Designing a minibinder against a gene transfer agent family protein

The target is a gene transfer agent family protein from Pseudomonadota.

Target sequence: MEARHPSRVAIRREVQMASDATTFRTFFGDRERVLKLNPNLAMELERATGTGISTLSKRVFGAQFYYRDLTETIRLGLIGGGETPERAAELIRTYVTDRPLSEVVPLAAGVLSALMLGSKPDEATPDDA

Starting binder sequence: MSLLERAKEYLENPTEENKEKFKKAAKKASLKEKREVVQNLAKFFLKRLKKLKKEKEKAKDDKESEKKVEELEKALFKAYSQILIALVE

The two are predicted to dock like this:
Amino acid sequence: MEARHPSRVAIRREVQMASDATTFRTFFGDRERVLKLNPNLAMELERATGTGISTLSKRVFGAQFYYRDLTETIRLGLIGGGETPERAAELIRTYVTDRPLSEVVPLAAGVLSALMLGSKPDEATPDDA
Amino acid sequence: MSLLERAKEYLENPTEENKEKFKKAAKKASLKEKREVVQNLAKFFLKRLKKLKKEKEKAKDDKESEKKVEELEKALFKAYSQILIALVE
Repeated sequence: MEARHPSRVAIRREVQMASDATTFRTFFGDRERVLKLNPNLAMELERATGTGISTLSKRVFGAQFYYRDLTETIRLGLIGGGETPERAAELIRTYVTDRPLSEVVPLAAGVLSALMLGSKPDEATPDDA
Repeated sequence: MSLLERAKEYLENPTEENKEKFKKAAKKASLKEKREVVQNLAKFFLKRLKKLKKEKEKAKDDKESEKKVEELEKALFKAYSQILIALVE
């Protein structure tokens, strides 16, 4: 008879908590929001911008970005933070499209720097007990 | 002085001295310290930018004053870029 092993359940919980390692929390539009690029969204961003994340980050950080570098980073970040694709597109139209790029750049740079370096671990490493 | 406090100092007063202080601190900083900057830098930058935009509006009828505020905006963006670059080096 197979006994259930507690570590299998704990491993699933730890994987779930680790998914917060690259979140960027910021006020966006009308409220505080969380933006995040999971691996699939990061690869989609690479396809949308035509370059790898490291090069994209340097373009954005160094003020040599294309417009799509900013808008796609933020849009995909909103989706990874929990917005539907339709809602994310609406949020871009409402709060990004007509704004001076000086206000948009920090949002994109925040998402990319959180992806590159991590954000804040949960207040401590999860207990293994 | 925390890395975040050095970043704020550099954004508030973007001199070569504050740039070098930040770069030295960033090379020695732990990943945890860098992550603190990542999570807070955008908010502080936008606060500074909003203040400069208000000053620019006040100065729009005086070319010399408006030019000075525009130079401050350029310096703010350059410092912001230098901070981000130093974090990922």

Every structure and change in binding described here is a computed prediction, not a measurement.

The first trial takes the starting binder as the template and changes Leu46 to Phe and Ser81 to Asn. Leu46 rests against target Glu103 and Pro106, while Ser81 hydrogen-bonds to the backbone of target Phe61. Predicted affinity falls sharply. Phe46 additionally reaches target Leu107, but Asn81 lacks the hydrogen bond, and binder Leu31 and Gln39 lose contacts, suggesting a wider disturbance of the fit.

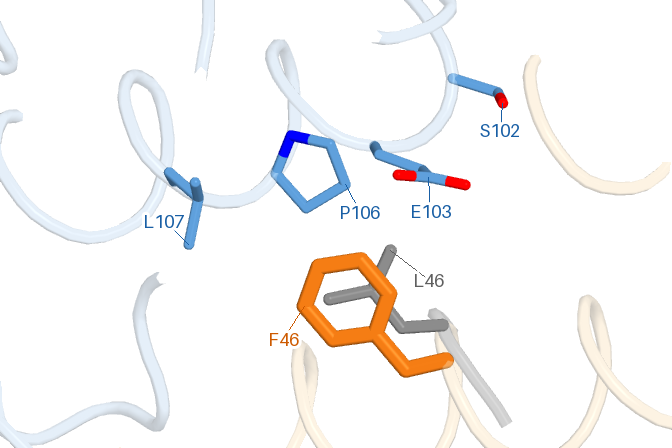
Leu46 to Phe, with the old side chain gray, the new one orange, and target Ser102, Glu103, Pro106 and Leu107 blue. Throughout, dashed lines are the polar contacts of just the one model drawn; a bond that most other predictions lack is treated as absent in the text.

Trial 2 changes Ala42 to Val and Phe45 to Tyr, both at positions touching target Pro106. The result is expected to be a much weaker binder. Val42 adds contact with target Phe24 and Tyr45 bonds to the backbone of target Ser102, yet binder Leu46 and Tyr80 lose contacts. The branched valine may need more room than is available.

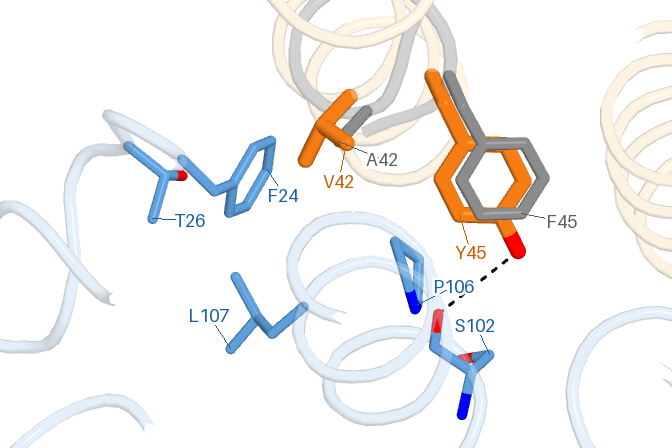
Ala42 to Val and Phe45 to Tyr, near target Phe24, Ser102 and Pro106.

Next come Gln39 to Lys and Leu46 to Glu. Gln39 touches target Phe24 and hydrogen-bonds to the backbone of target Arg25; Leu46 lies on target Glu103 and Pro106. Predicted affinity drops steeply, and the binder cannot be placed reliably. Repulsion between the new glutamate and target Glu103 is one possible cause.

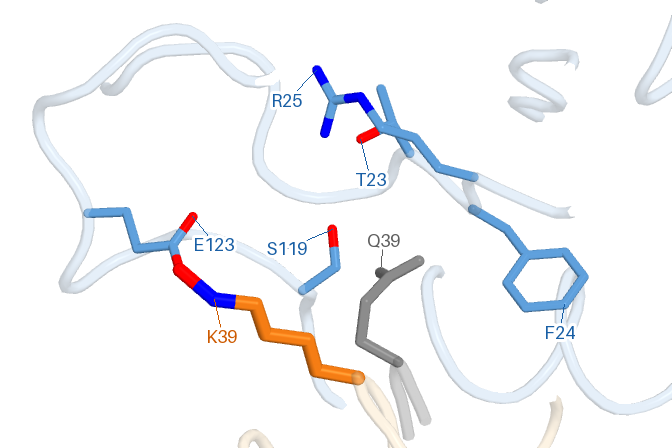
Gln39 to Lys, near target Thr23, Phe24 and Arg25.

Trial 4 pairs Arg35 to Lys with Leu84 to Phe. Arg35 bonds to the backbone of target Leu117 and lies along target Gly118 and Ser119, while Leu84 touches target Phe61 and Ala109. A far weaker binder is predicted, with no dependable binding geometry. Lysine keeps the charge but may miss arginine's hydrogen bond, and the larger ring could crowd its neighbors.

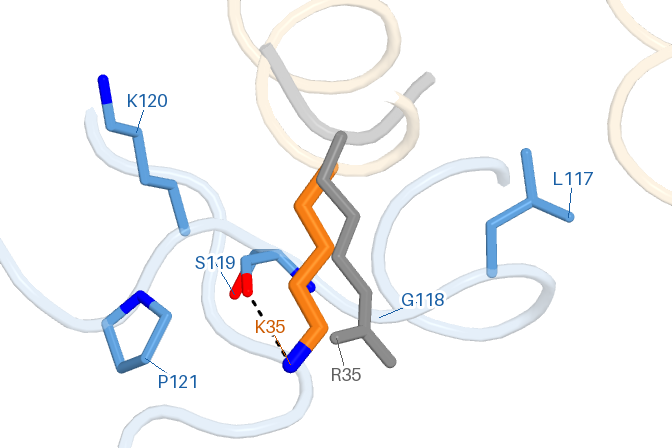
Arg35 to Lys, beside target Leu117, Gly118 and Ser119.

In trial 5, the substitutions are Tyr80 to Leu and Ser81 to Asn. Tyr80 sits against target Pro106 and Ala109, and Ser81 bonds to the backbone of target Phe61. Predicted affinity rises, and both enter the template. Leu80 keeps only the Pro106 contact, while Asn81 just brushes target Phe61, Gly62 and Ala63. These contacts do not explain the gain, though a smaller side chain at 80 might let the helices settle together.

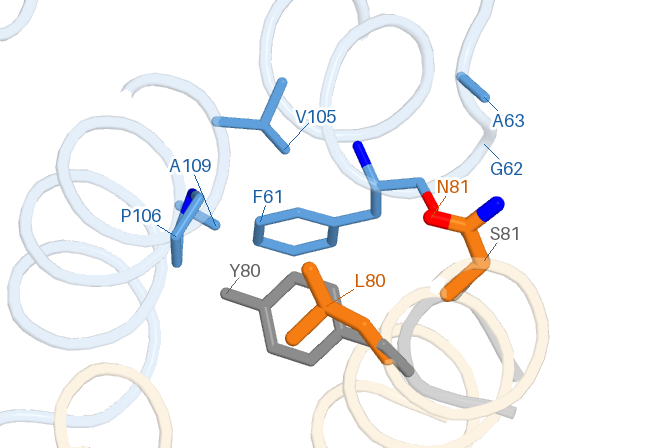
Tyr80 to Leu and Ser81 to Asn, near target Phe61, Pro106 and Ala109.

Trial 6 changes Phe45 to Glu and Val88 to Tyr. The old residues touch target Pro106 and Phe61, respectively. This variant is expected to bind much more weakly, and its placement is uncertain. Glutamate is probably a poor partner for proline's nonpolar ring, and tyrosine may be too large at 88.

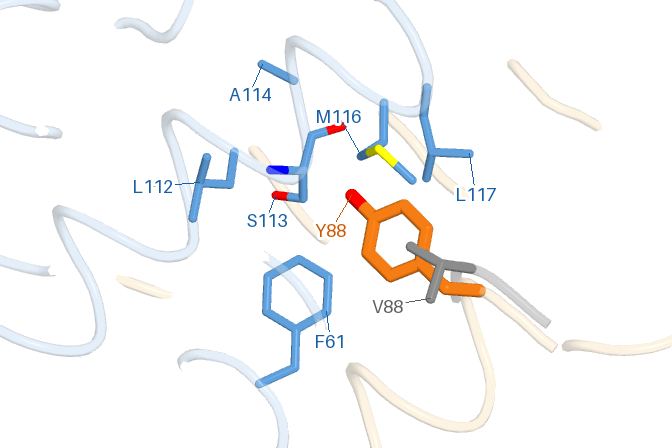
Val88 to Tyr, overlaid on the template's pose near target Phe61, Ser113 and Leu117.

Trial 7 combines Lys32 to Ile with Phe45 to Tyr. Lys32 has no lasting contact with the target, while Phe45 lies on target Pro106. The design is expected to be a stronger binder and becomes the template. Ile32 also stays off the target. Tyr45 retains the proline contact and hydrogen-bonds to the backbone of target Ser102, a plausible benefit of its hydroxyl, although the two substitutions are not separated here.

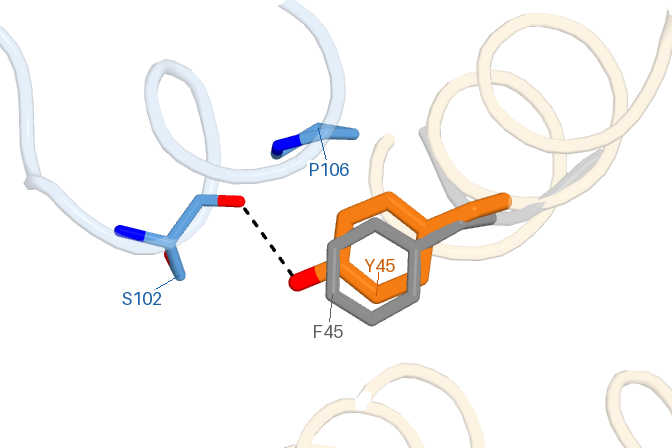
Phe45 to Tyr, beside target Ser102 and Pro106.

The eighth trial changes Ile32 to Lys and Phe77 to Leu. Only Phe77 touches the target steadily, at Ser102 and Val105. Predicted affinity falls. Neither new residue holds a contact, so leucine's shorter reach may matter, but an indirect effect of position 32 cannot be excluded.

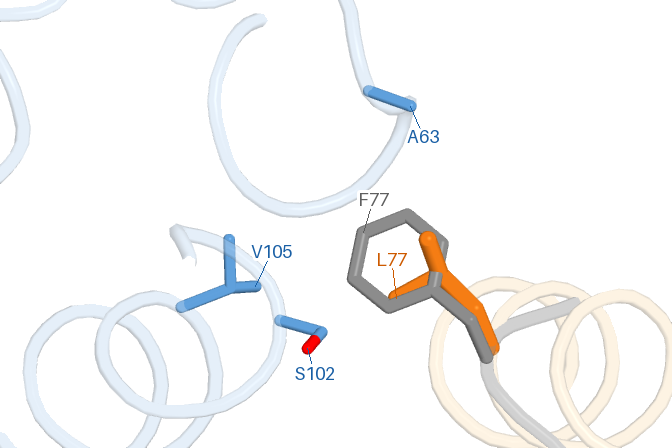
Phe77 to Leu, near target Ala63, Ser102 and Val105.

Trial 9 makes two adjacent substitutions, Leu41 to Ile and Ala42 to Val. Leu41 has no regular partner on the target, and Ala42 meets target Pro106. There is a large fall in predicted affinity. Val42 again reaches target Phe24 while contacts disappear elsewhere, at binder Leu31, Leu46 and Leu84. The echo of trial 2 suggests that valine acts as a wedge, though neither trial tests it alone.

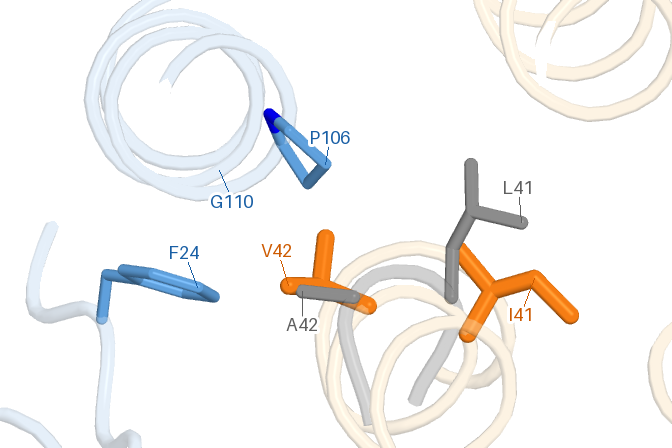
Leu41 to Ile and Ala42 to Val, near target Phe24, Pro106 and Gly110.

Trial 10 changes Thr15 to Ser and Asp62 to Asn, both loop positions without sustained target contact. Predicted affinity is essentially unchanged, and the template stays. Binder Gln39 gains a bond to the backbone of target Thr23, but the new residues remain out of contact, which probably explains their lack of effect.

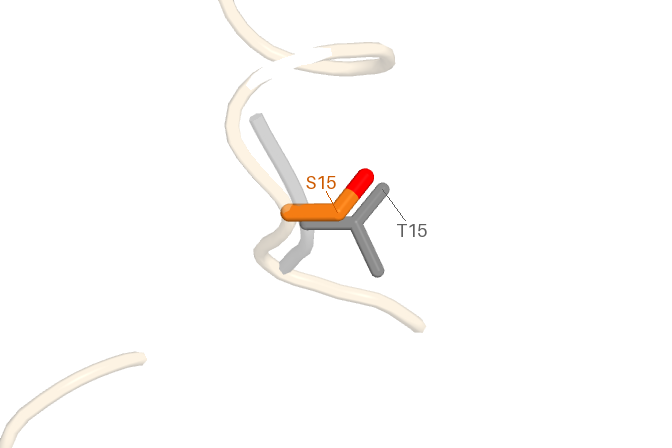
Thr15 to Ser, with no target residue close enough to show.

Trial 11 brings together Leu46 to Phe and Phe77 to Leu. Leu46 touches target Glu103 and Pro106, and Phe77 touches target Ser102 and Val105. Expected binding is about the same, so neither is kept. Phe46 adds target Leu107 and Leu77 holds on to Val105, while binder Leu31, Ala42 and Leu49 lose contacts. Gains and losses may cancel.

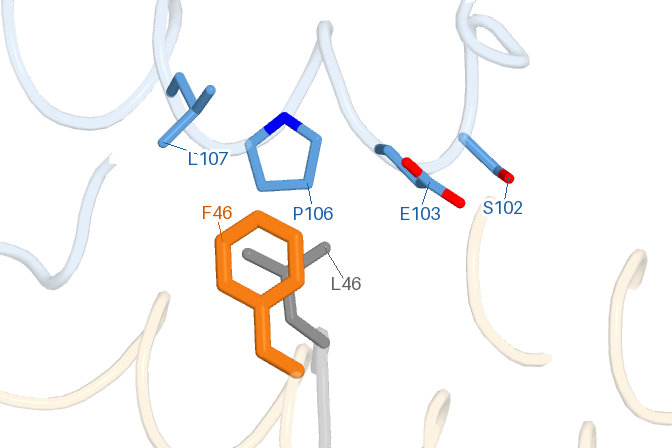
Leu46 to Phe, near target Glu103, Pro106 and Leu107.

In trial 12, the changes are Lys53 to Asn and Ile85 to Tyr. Lys53 forms a salt bridge with target Glu103, though it also lies near the positive target Arg99. Ile85 rests on target Phe61. Predicted affinity falls a long way, and no reliable complex emerges. Removing the salt bridge, crowding Phe61, or both could be responsible.

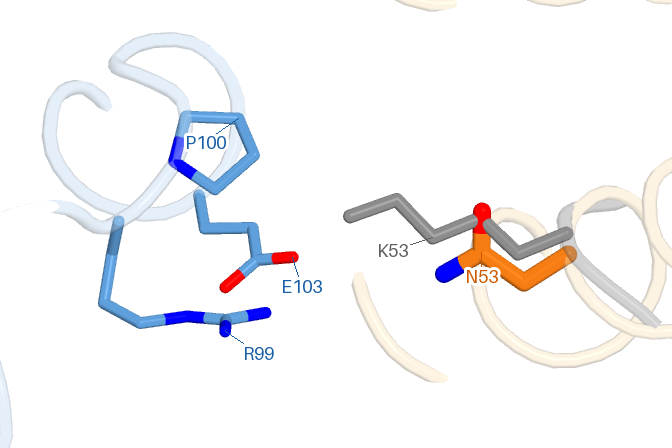
Lys53 to Asn, overlaid on the template's pose near target Arg99, Pro100 and Glu103.

Trial 13 changes Leu46 to Val and Leu80 to Trp. Both leucines touch target Pro106, and Leu46 also meets target Glu103. The variant is expected to be a far weaker binder, with an uncertain position on the target. Valine may fall short of its partners, while tryptophan may overfill the space beside the proline.

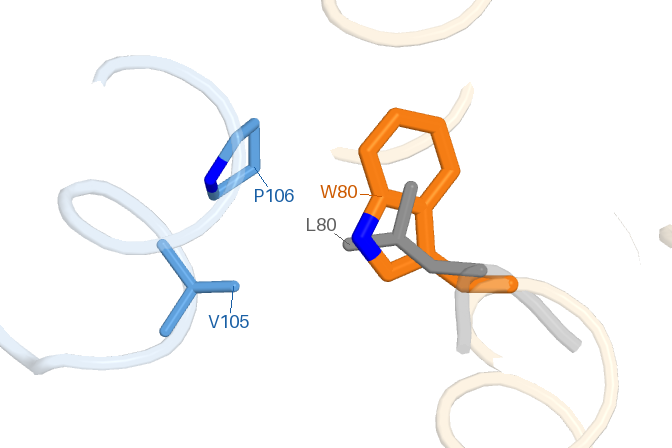
Leu80 to Trp, beside target Val105 and Pro106.

Next are Phe77 to Met and Asn81 to Ser. Phe77 lies against target Ser102 and Val105, while Asn81 grazes target Phe61 and Ala63. Predicted affinity holds roughly level, leaving the template in place. Met77 keeps the Val105 contact, and Ser81 restores the backbone bond to Phe61. That bond may be worth little, or may offset a cost at 77.

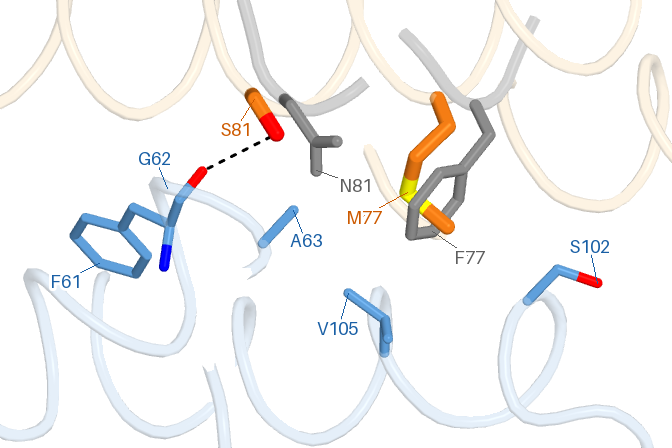
Phe77 to Met and Asn81 to Ser, near target Phe61, Ala63, Ser102 and Val105.

Trial 15 pairs Phe77 to Met with Leu84 to Asn. Phe77 contacts target Ser102 and Val105, and Leu84 contacts target Phe61 and Ala109. A weaker binder is expected. Met77 keeps both partners, but Asn84 loses Ala109. Since methionine is tolerated in trial 14, the likelier cause is the polar amide on a nonpolar patch.

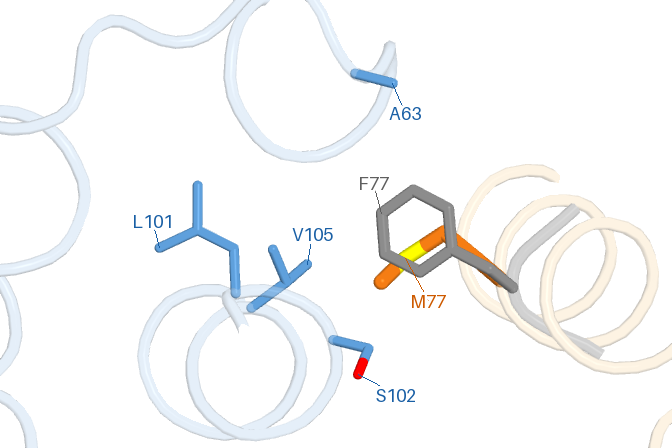
Phe77 to Met, near target Ala63, Ser102 and Val105.

Trial 16 changes Arg35 to Lys and Leu49 to Glu. Arg35 bonds to the backbone of target Leu117, and Leu49 rests on target Ser102 and Glu103. Predicted affinity falls heavily, with the arrangement too uncertain to assign contacts. Lysine may be a poor stand-in for arginine, and Glu49 could repel target Glu103.

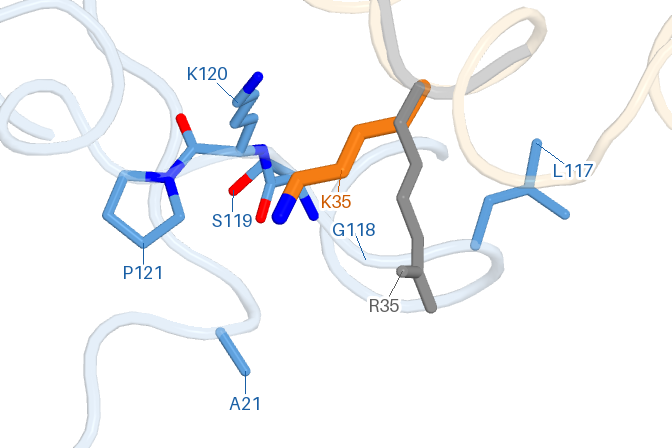
Arg35 to Lys, overlaid on the template's pose near target Leu117, Gly118 and Ser119.

The best design overall is the template from trial 7, carrying Lys32 to Ile, Phe45 to Tyr, Tyr80 to Leu and Ser81 to Asn. It is expected to be a stronger binder than the starting design, and its interface is modelled with confidence.

Final binder sequence: MSLLERAKEYLENPTEENKEKFKKAAKKASLIEKREVVQNLAKFYLKRLKKLKKEKEKAKDDKESEKKVEELEKALFKALNQILIALVE

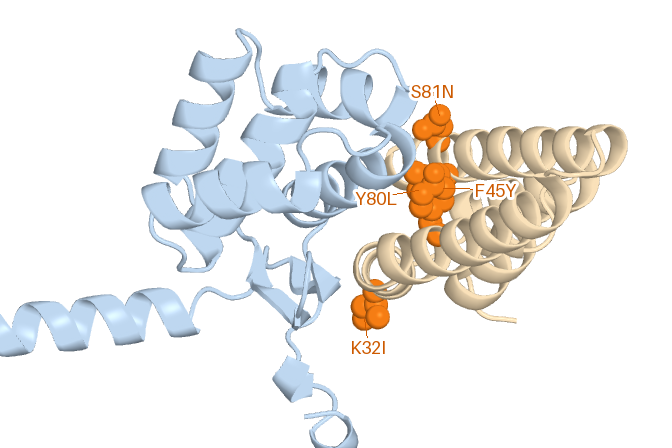
The final complex, with the target pale blue, the binder pale orange and the substituted side chains as orange spheres.

The predictions favor a closely fitted, mostly nonpolar face along the target helix running from Ser102 to Leu117. Around target Pro106, that means a small alanine at binder position 42, leucines at 46 and 80, and a tyrosine at 45 that can also bond to the target backbone. Binder Leu49 and a hydrophobic residue at 77 that reaches target Val105 extend this patch. Binder Leu84, Ile85 and Val88 cover target Phe61, while binder Leu31 and Val38 meet target Leu117. Polar contacts hold both ends: binder Arg35 to the backbone of target Leu117, and binder Lys53 to target Glu103.

The predictions disfavor glutamate at binder positions 45, 46 and 49, extra bulk at 42, 80, 85 and 88, a polar or aromatic residue at 84, and lysine at 35. Because the substitutions come in pairs, each of these preferences is an inference rather than an isolated effect.